# A nanobody against an EAD1 domain

A surface that mixes acidic side chains with nonpolar patches poses a double problem: a binder must cover the patches without burying a charge that has no partner. The target here, an effector-associated domain EAD1-containing protein from Pseudomonadota, presented such a surface to a nanobody. Every structure and every effect on binding came from computational prediction, and none was measured.

Target sequence: MPPQDPWAALESALIEVYPFGPRDQEIWSRAGGDLSRLEFHSTGQAAWHSALRKLKQGGGGRSITFAALLKTALEDFSNHPILAAIQAP

Starting nanobody: QVQLVESGGGLVQAGGSLRLACIASGRTDGVINNAWFRQAPGKEREFVAAIIFSTGSAYYGESVKGRFTISRDNAKNTVYLQMNRLKPEDTAVYFCAALKLYTGSSGRRGSILFWGQGTQVTVSS

The predicted pose of the binder on its target:
């Protein structure tokens, strides 16, 4: 059984519900991020992986955090079982 | 619109195993993940496990991590919960849930969680 990682769980859930990446539904900006700080990627999966790596390093915009992104996603998808179960690190 | 039927529940002794199945039917286009929840008498419903269809990634509640495994048979619209090393505190009604995405009237995407009727799991000491 692989170890449970909240970053990996968040990434997988965000790819599901925002398949076009951090720009999708303006989720990154609404969570306090700045899209200009993110690298271009041709798929939503790659864009999310890159964005979350940058967020883990403290980047991606002035106010965005793991908790802010999770909260914003739950406002859109309040009944999502994985998003609701994730504990912020 | 989405119908879920659980099976595989029953009575088992502590230390034993059970495998639950959740079969989805109906308008399953847009279903993106399944979850298992459980509810024991007098307690709040508890998250057990979830699987994301697109990646196969799984997430588990702390009380079951390492003992339970969620998996999916893509060809059959069926999700399984393998429950090993069962304890009396695992006794509960187990519910399958499926999350379906839709686009709302404003163009904003949302989701609906559909529920099965549940299957009883009883673990005797």
């Amino acid at each position: 059984m692989p170890p449970q990682d909240p970053w990996a769980a968040l990434e997988s859930a965000l790819i599901e519900v925002y398949p076009f990446g951090p720009r999708d539904q303006e989720i990154w900006s609404r969570a306090g991020g700045d899209l200009s700080r993110l690298e271009f990627h041709s798929t939503g999966q790659a864009a999310w992986h890159s964005a979350l790596r940058k967020l883990k390093q403290g980047g991606g915009g002035r106010s965005i955090t793991f908790a802010a992104l999770l909260k914003t996603a739950l406002e859109d998808f309040s009944n999502h079982p994985i998003l609701a179960a994730i504990q912020a690190p | 619109q989405v119908q879920l039927v659980e099976s595989g529940g029953g009575l088992v002794q502590a230390g034993g195993s059970l495998r639950l199945a959740c079969i989805a039917s109906g308008r399953t286009d847009g279903v993106i993940n399944n979850a298992w929840f459980r509810q024991a008498p007098g307690k709040e419903r508890e998250f057990v496990a979830a699987i994301i269809f697109s990646t196969g990634s799984a997430y588990y509640g702390e009380s079951v991590k390492g003992r339970f495994t969620i998996s999916r048979d893509n060809a059959k619209n069926t999700v399984y919960l393998q429950m090993n090393r069962l304890k009396p505190e695992d006794t509960a009604v187990y519910f399958c849930a499926a999350l379906k995405l839709y686009t709302g009237s404003s163009g904003r995407r949302g989701s609906i969680l559909f529920w099965g009727q549940g299957t009883q799991v009883t673990v005797s000491s």

Residues are numbered sequentially along each chain, without an antibody numbering scheme. In the starting model, the binder's CDR1 met target Glu16, CDR2 and the framework covered Pro81 and Ile82, and CDR3 lay along Asp76 to His80. Each variant was made from the running best and compared with it.

## CDR3 beside target Asp76

Arg108Tyr was expected to be a much weaker binder. The arginine had formed a salt bridge with target Asp76, despite lying near the like charge of Arg30. With tyrosine, no reliable pose emerged, which suggested that the ion pair mattered more than the repulsion.

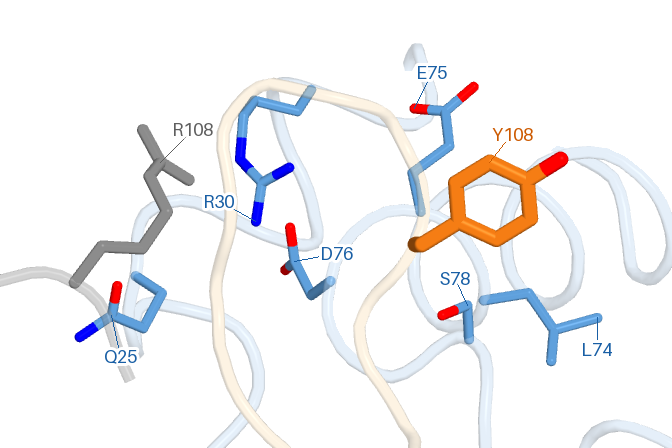
Arg108Tyr laid onto the earlier pose near target Arg30 and Asp76, with the old side chain gray, the new one orange and target residues blue. Only one of the repeated predictions is pictured each time, with dashes for its possible hydrogen bonds; a bond that most other predictions lack is treated as absent in the text.

Gly110Arg gave what was expected to be a stronger binder, and became the running best. Glycine had only grazed target Asp76 and Phe77. Arginine hydrogen-bonded to the Asp76 backbone, and binder Ser111 gained packing against Phe77. A long hydrogen-bond donor seemed to suit this acidic edge.

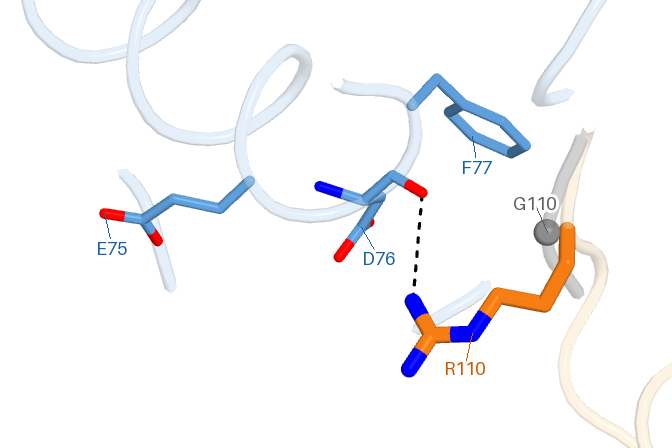
Gly110Arg beside target Glu75, Asp76 and Phe77.

## Around target Glu16 and Asn79

With Ile32Phe in CDR1, a much weaker binder was expected. Isoleucine had rested against Glu16 on a target helix, whereas the variant could not be placed with confidence. A large ring may have crowded the carboxylate while offering it no hydrogen bond.

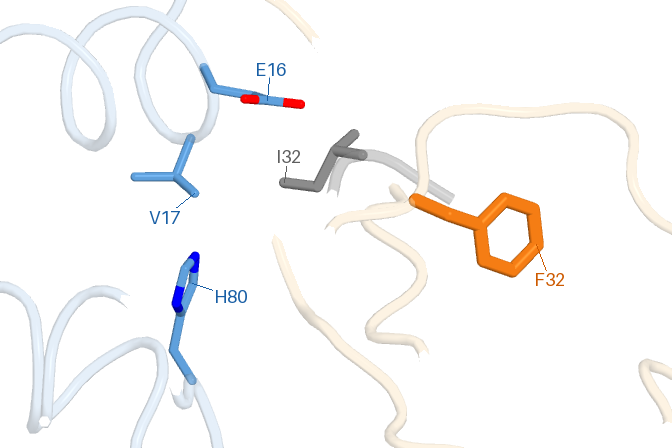
Ile32Phe near target Glu16, Val17 and His80.

Ser111Phe, in CDR3, was likewise expected to be a far weaker binder. Serine had packed against target Phe77 and hydrogen-bonded to Asn79 through both its side chain and its backbone. The variant had no dependable pose, plausibly because phenylalanine added bulk and removed the hydroxyl.

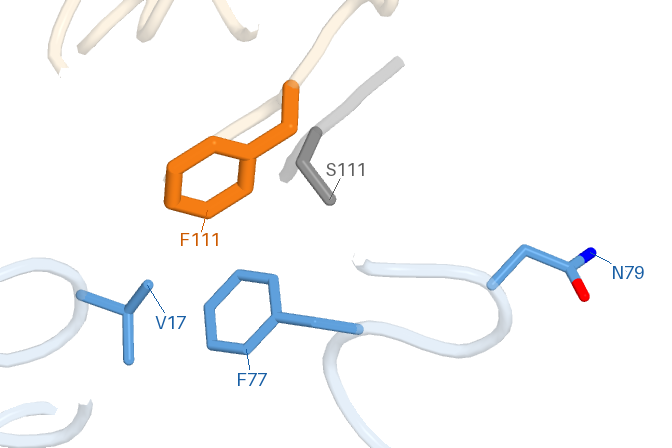
Ser111Phe near target Val17, Phe77 and Asn79.

Ile32Thr was expected to be a much stronger binder and became the running best. Threonine, branched like isoleucine, kept the packing against target Glu16 and added a hydrogen bond to it. Giving the carboxylate a partner was the likely benefit. Elsewhere, binder Tyr59 reached target Ile86, while binder Leu99 lost contact with Pro81.

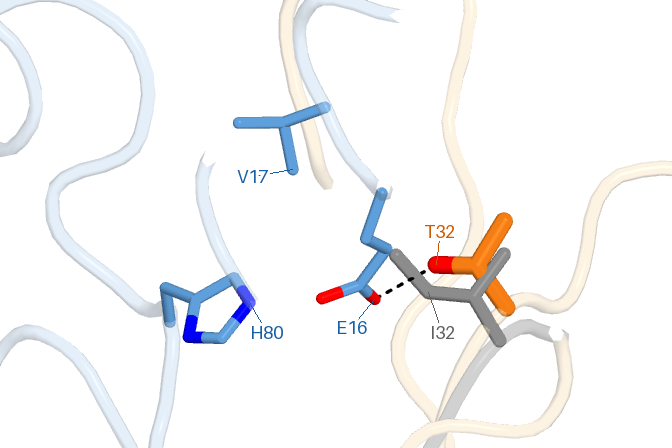
Ile32Thr beside target Glu16, Val17 and His80.

## The helical face and target Pro81

The CDR2 mutation Tyr59Phe was expected to yield a weaker binder. Tyrosine had spanned target Gln4, Ala9, Ile82, Ala85 and Ile86, but phenylalanine lay against Ala8, Ala9 and Ser12. The binder's framework contacts rearranged, and hydrogen bonds from binder Ser57 to Ser12 and binder Tyr60 to Gln4 disappeared. The hydroxyl may have helped position the ring, although it had shown no hydrogen bond to the target.

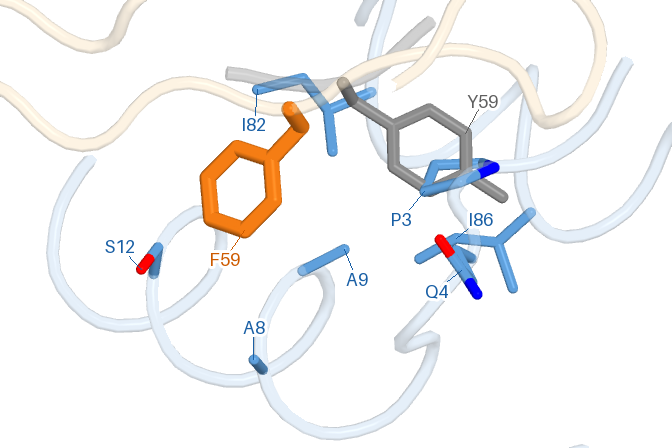
Tyr59Phe among target Gln4, Ala8, Ala9, Ser12, Ile82 and Ile86.

Leu99His, in CDR3, was expected to bind about as well as the running best and was not kept. Histidine preserved leucine's packing against target His80 and added Pro81, while binder Tyr59 lost Ile86. The small gain and loss may have cancelled.

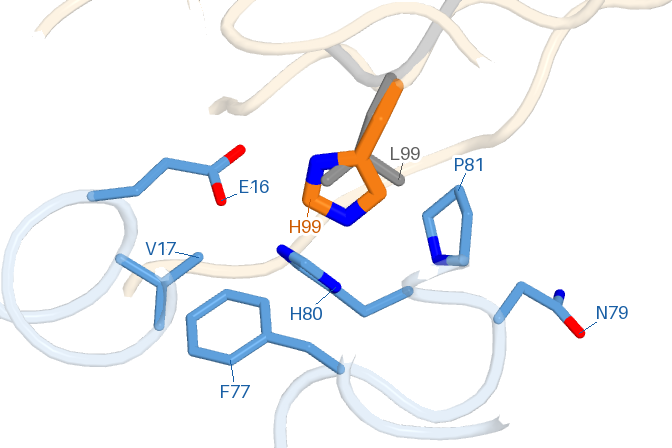
Leu99His beside target Asn79, His80 and Pro81.

Asn33Ser in CDR1 and Ser54Val in CDR2, made together, were expected to give a stronger binder, and both entered the running best. Ser33 kept asparagine's hydrogen bond to target Glu16, but gave up the one to His80 and the packing on Glu16 and Pro81. Val54 packed against Glu16, which serine had scarcely reached. Binder Thr55 also gained a hydrogen bond to Ser12 and contact with Ile15, and binder Leu113 reached Pro81. A closer fit to the helix was a plausible cause, but neither mutation could be credited alone.

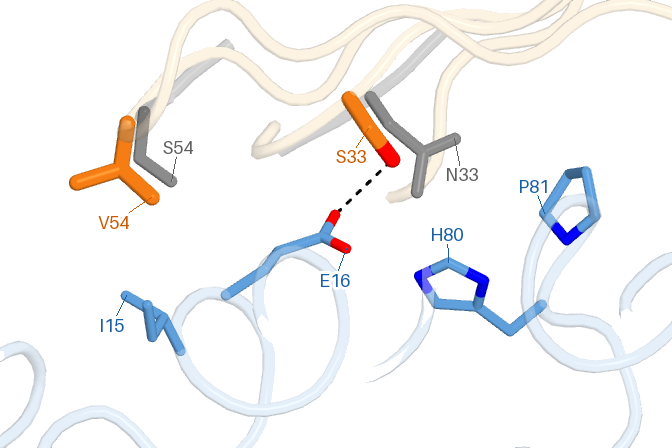
Asn33Ser and Ser54Val around target Ile15, Glu16, His80 and Pro81.

For Ala35Ser in CDR1, an equally strong binder was expected, and the running best stood. Both small residues packed against target Pro81. The hydroxyl found no partner on that nonpolar ring, and a few contacts shifted elsewhere.

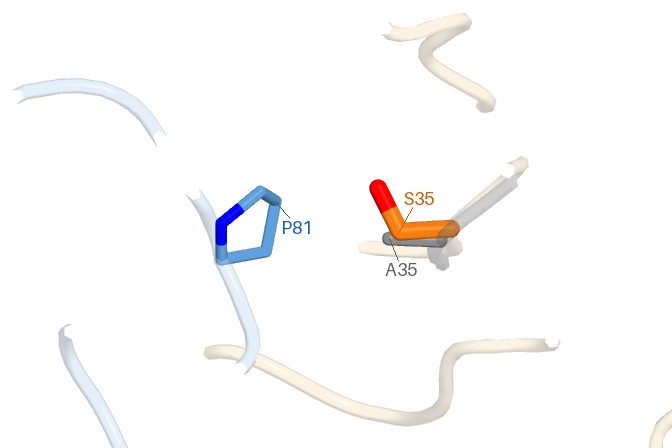
Ala35Ser against target Pro81.

Thr32Ser also left the expected strength about the same and was not adopted. Serine retained both the packing and the hydrogen bond at target Glu16, suggesting that threonine's hydroxyl mattered more than its methyl group.

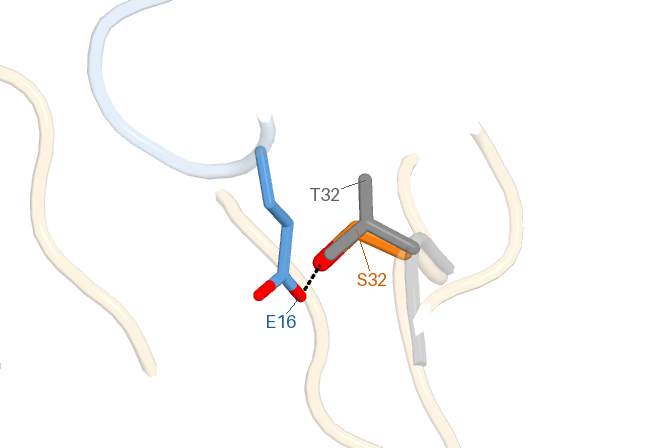
Thr32Ser beside target Glu16.

The CDR3 pair Ile112Leu and Leu113Met was expected to be neither a stronger nor a weaker binder, and was set aside. Position 112 remained at the fringe of target Asn79. Met113 kept leucine's contact with Pro81 but lost Asn79, amid scattered gains and losses elsewhere. These similar nonpolar residues appeared interchangeable, at least as a pair.

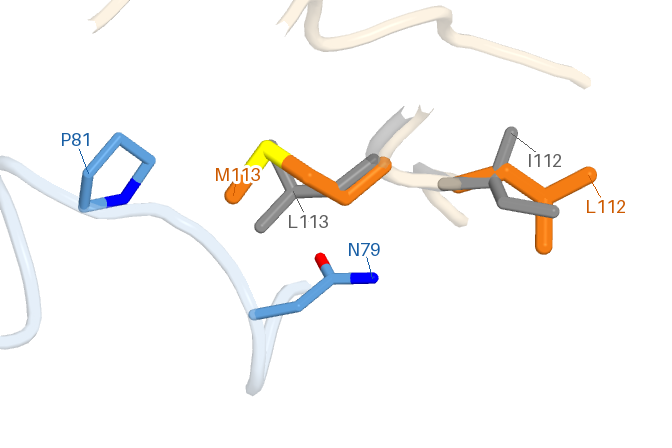
Ile112Leu and Leu113Met near target Asn79 and Pro81.

Ile52His, in CDR2, was expected to be a much weaker binder. Isoleucine had packed against target Ser12, Ala13, Glu16 and Ile82, bridging two helices. Histidine hydrogen-bonded to Ser12 and still touched Glu16, but lost Ala13 and Ile82. The new bond apparently could not repay the loss of hydrophobic packing.

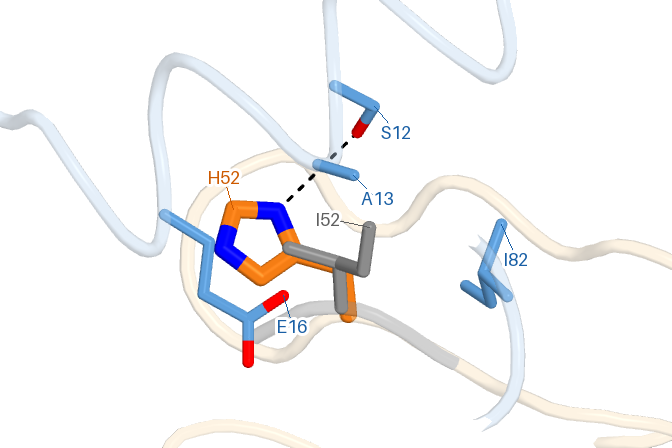
Ile52His among target Ser12, Ala13, Glu16 and Ile82.

## CDR3 across the target loops

Ser111Tyr was expected to make a weaker binder. Tyrosine packed against target Phe77 and Asn79, and hydrogen bonds to the backbone of Ser78 and Asn79 replaced serine's earlier pair with Asn79. Since both aromatic replacements fared worse, the position probably favored serine's compact geometry.

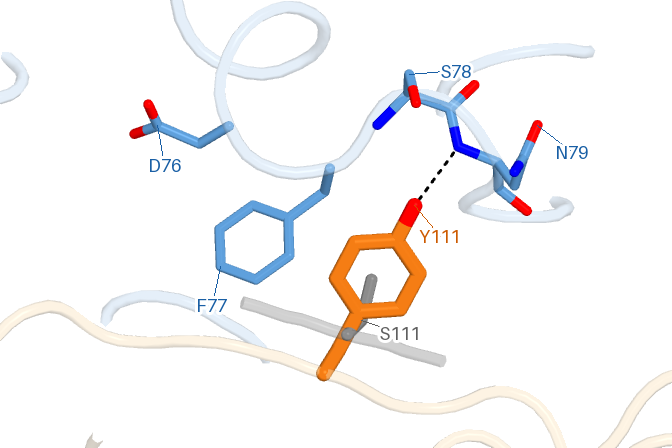
Ser111Tyr beside target Phe77, Ser78 and Asn79.

Arg109Tyr was expected to be a comparable binder and was not retained. Arginine had formed a salt bridge with target Asp24, hydrogen-bonded to the Val17 backbone and packed against Pro19 and Phe77. Tyrosine hydrogen-bonded to Asp24 and packed against Val17, Tyr18, Asp24, Gln25 and Phe77. Both made a backbone hydrogen bond to Gln25. Broader packing and a neutral hydrogen bond seemed to compensate for the lost ion pair.

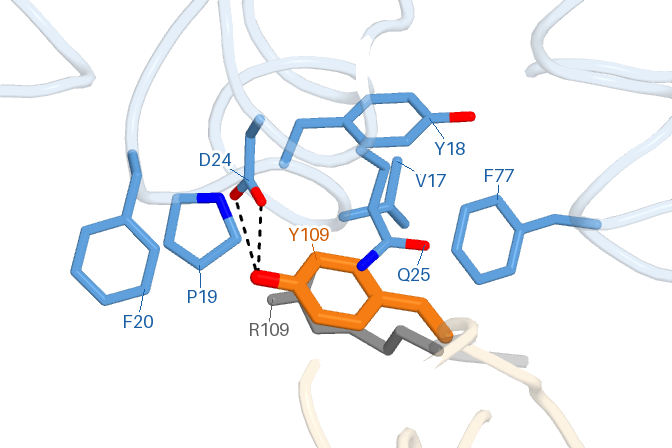
Arg109Tyr among target Val17, Tyr18, Pro19, Asp24, Gln25 and Phe77.

## CDR2 along target Ala9 and Ser12

Ser57Gln produced what was expected to be a similarly strong binder, leaving the running best unchanged. Glutamine traded serine's hydrogen bond to target Ser12 for packing against it. That bond appeared dispensable, perhaps because binder Thr55 also partnered Ser12.

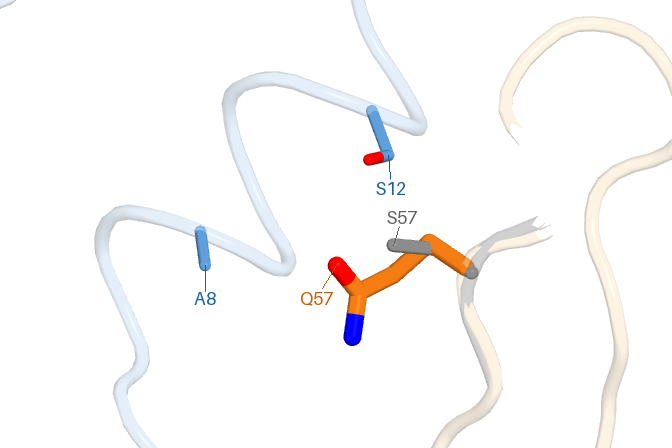
Ser57Gln near target Ala8 and Ser12.

With Tyr59Trp, binding was expected to stay about level, and tyrosine was kept. Tryptophan held target Gln4, Ala9, Ile82 and Ile86, lost Ala85, and added Asp5 and Pro6. Unlike phenylalanine, it preserved the reach to both isoleucines, which may explain why it was tolerated.

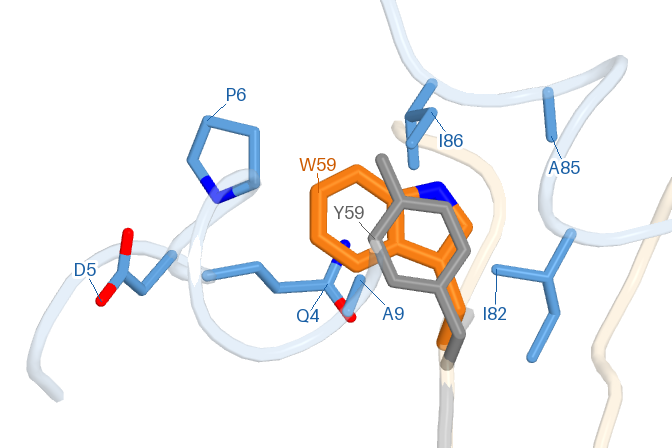
Tyr59Trp among target Gln4, Asp5, Pro6, Ala9, Ile82 and Ile86.

## The whole interface

The best design carried Ile32Thr, Asn33Ser, Ser54Val and Gly110Arg. It had a confidently modelled interface and was expected to be a much stronger binder than the starting nanobody.

Final nanobody: QVQLVESGGGLVQAGGSLRLACIASGRTDGVTSNAWFRQAPGKEREFVAAIIFVTGSAYYGESVKGRFTISRDNAKNTVYLQMNRLKPEDTAVYFCAALKLYTGSSGRRRSILFWGQGTQVTVSS

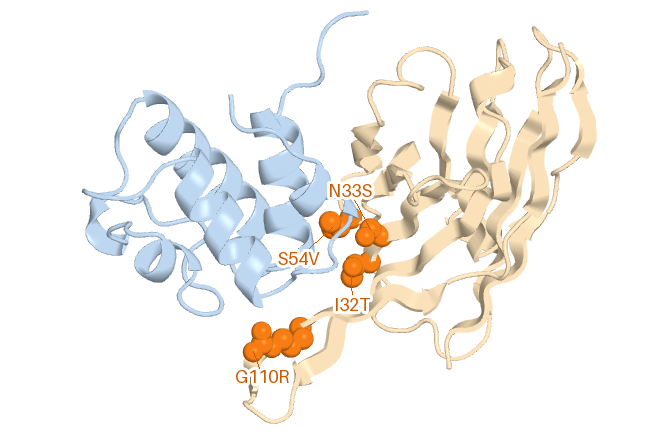
The final complex, with the target pale blue, the binder pale orange and side chains that differ from the start as orange spheres.

The predictions favored small hydrogen-bond donors facing target Glu16: threonine or serine at binder position 32, with Ser33 and the nonpolar Val54 as a pair. The helical face around target Ile82 suited an aliphatic residue at binder position 52 and tyrosine or tryptophan at 59. Near target Asp76, the predictions favored arginine at 108 and 110, although the hydrogen bond from Arg110 was no longer evident in the final model. Target Asn79 suited a compact serine at 111, while Asp24 accepted arginine or tyrosine at 109. Binder positions 35, 57, 99, 112 and 113 tolerated the changes tried.

The substitutions to avoid, according to the predictions, were phenylalanine at binder position 32 or 59, histidine at 52, tyrosine at 108, and either phenylalanine or tyrosine at 111.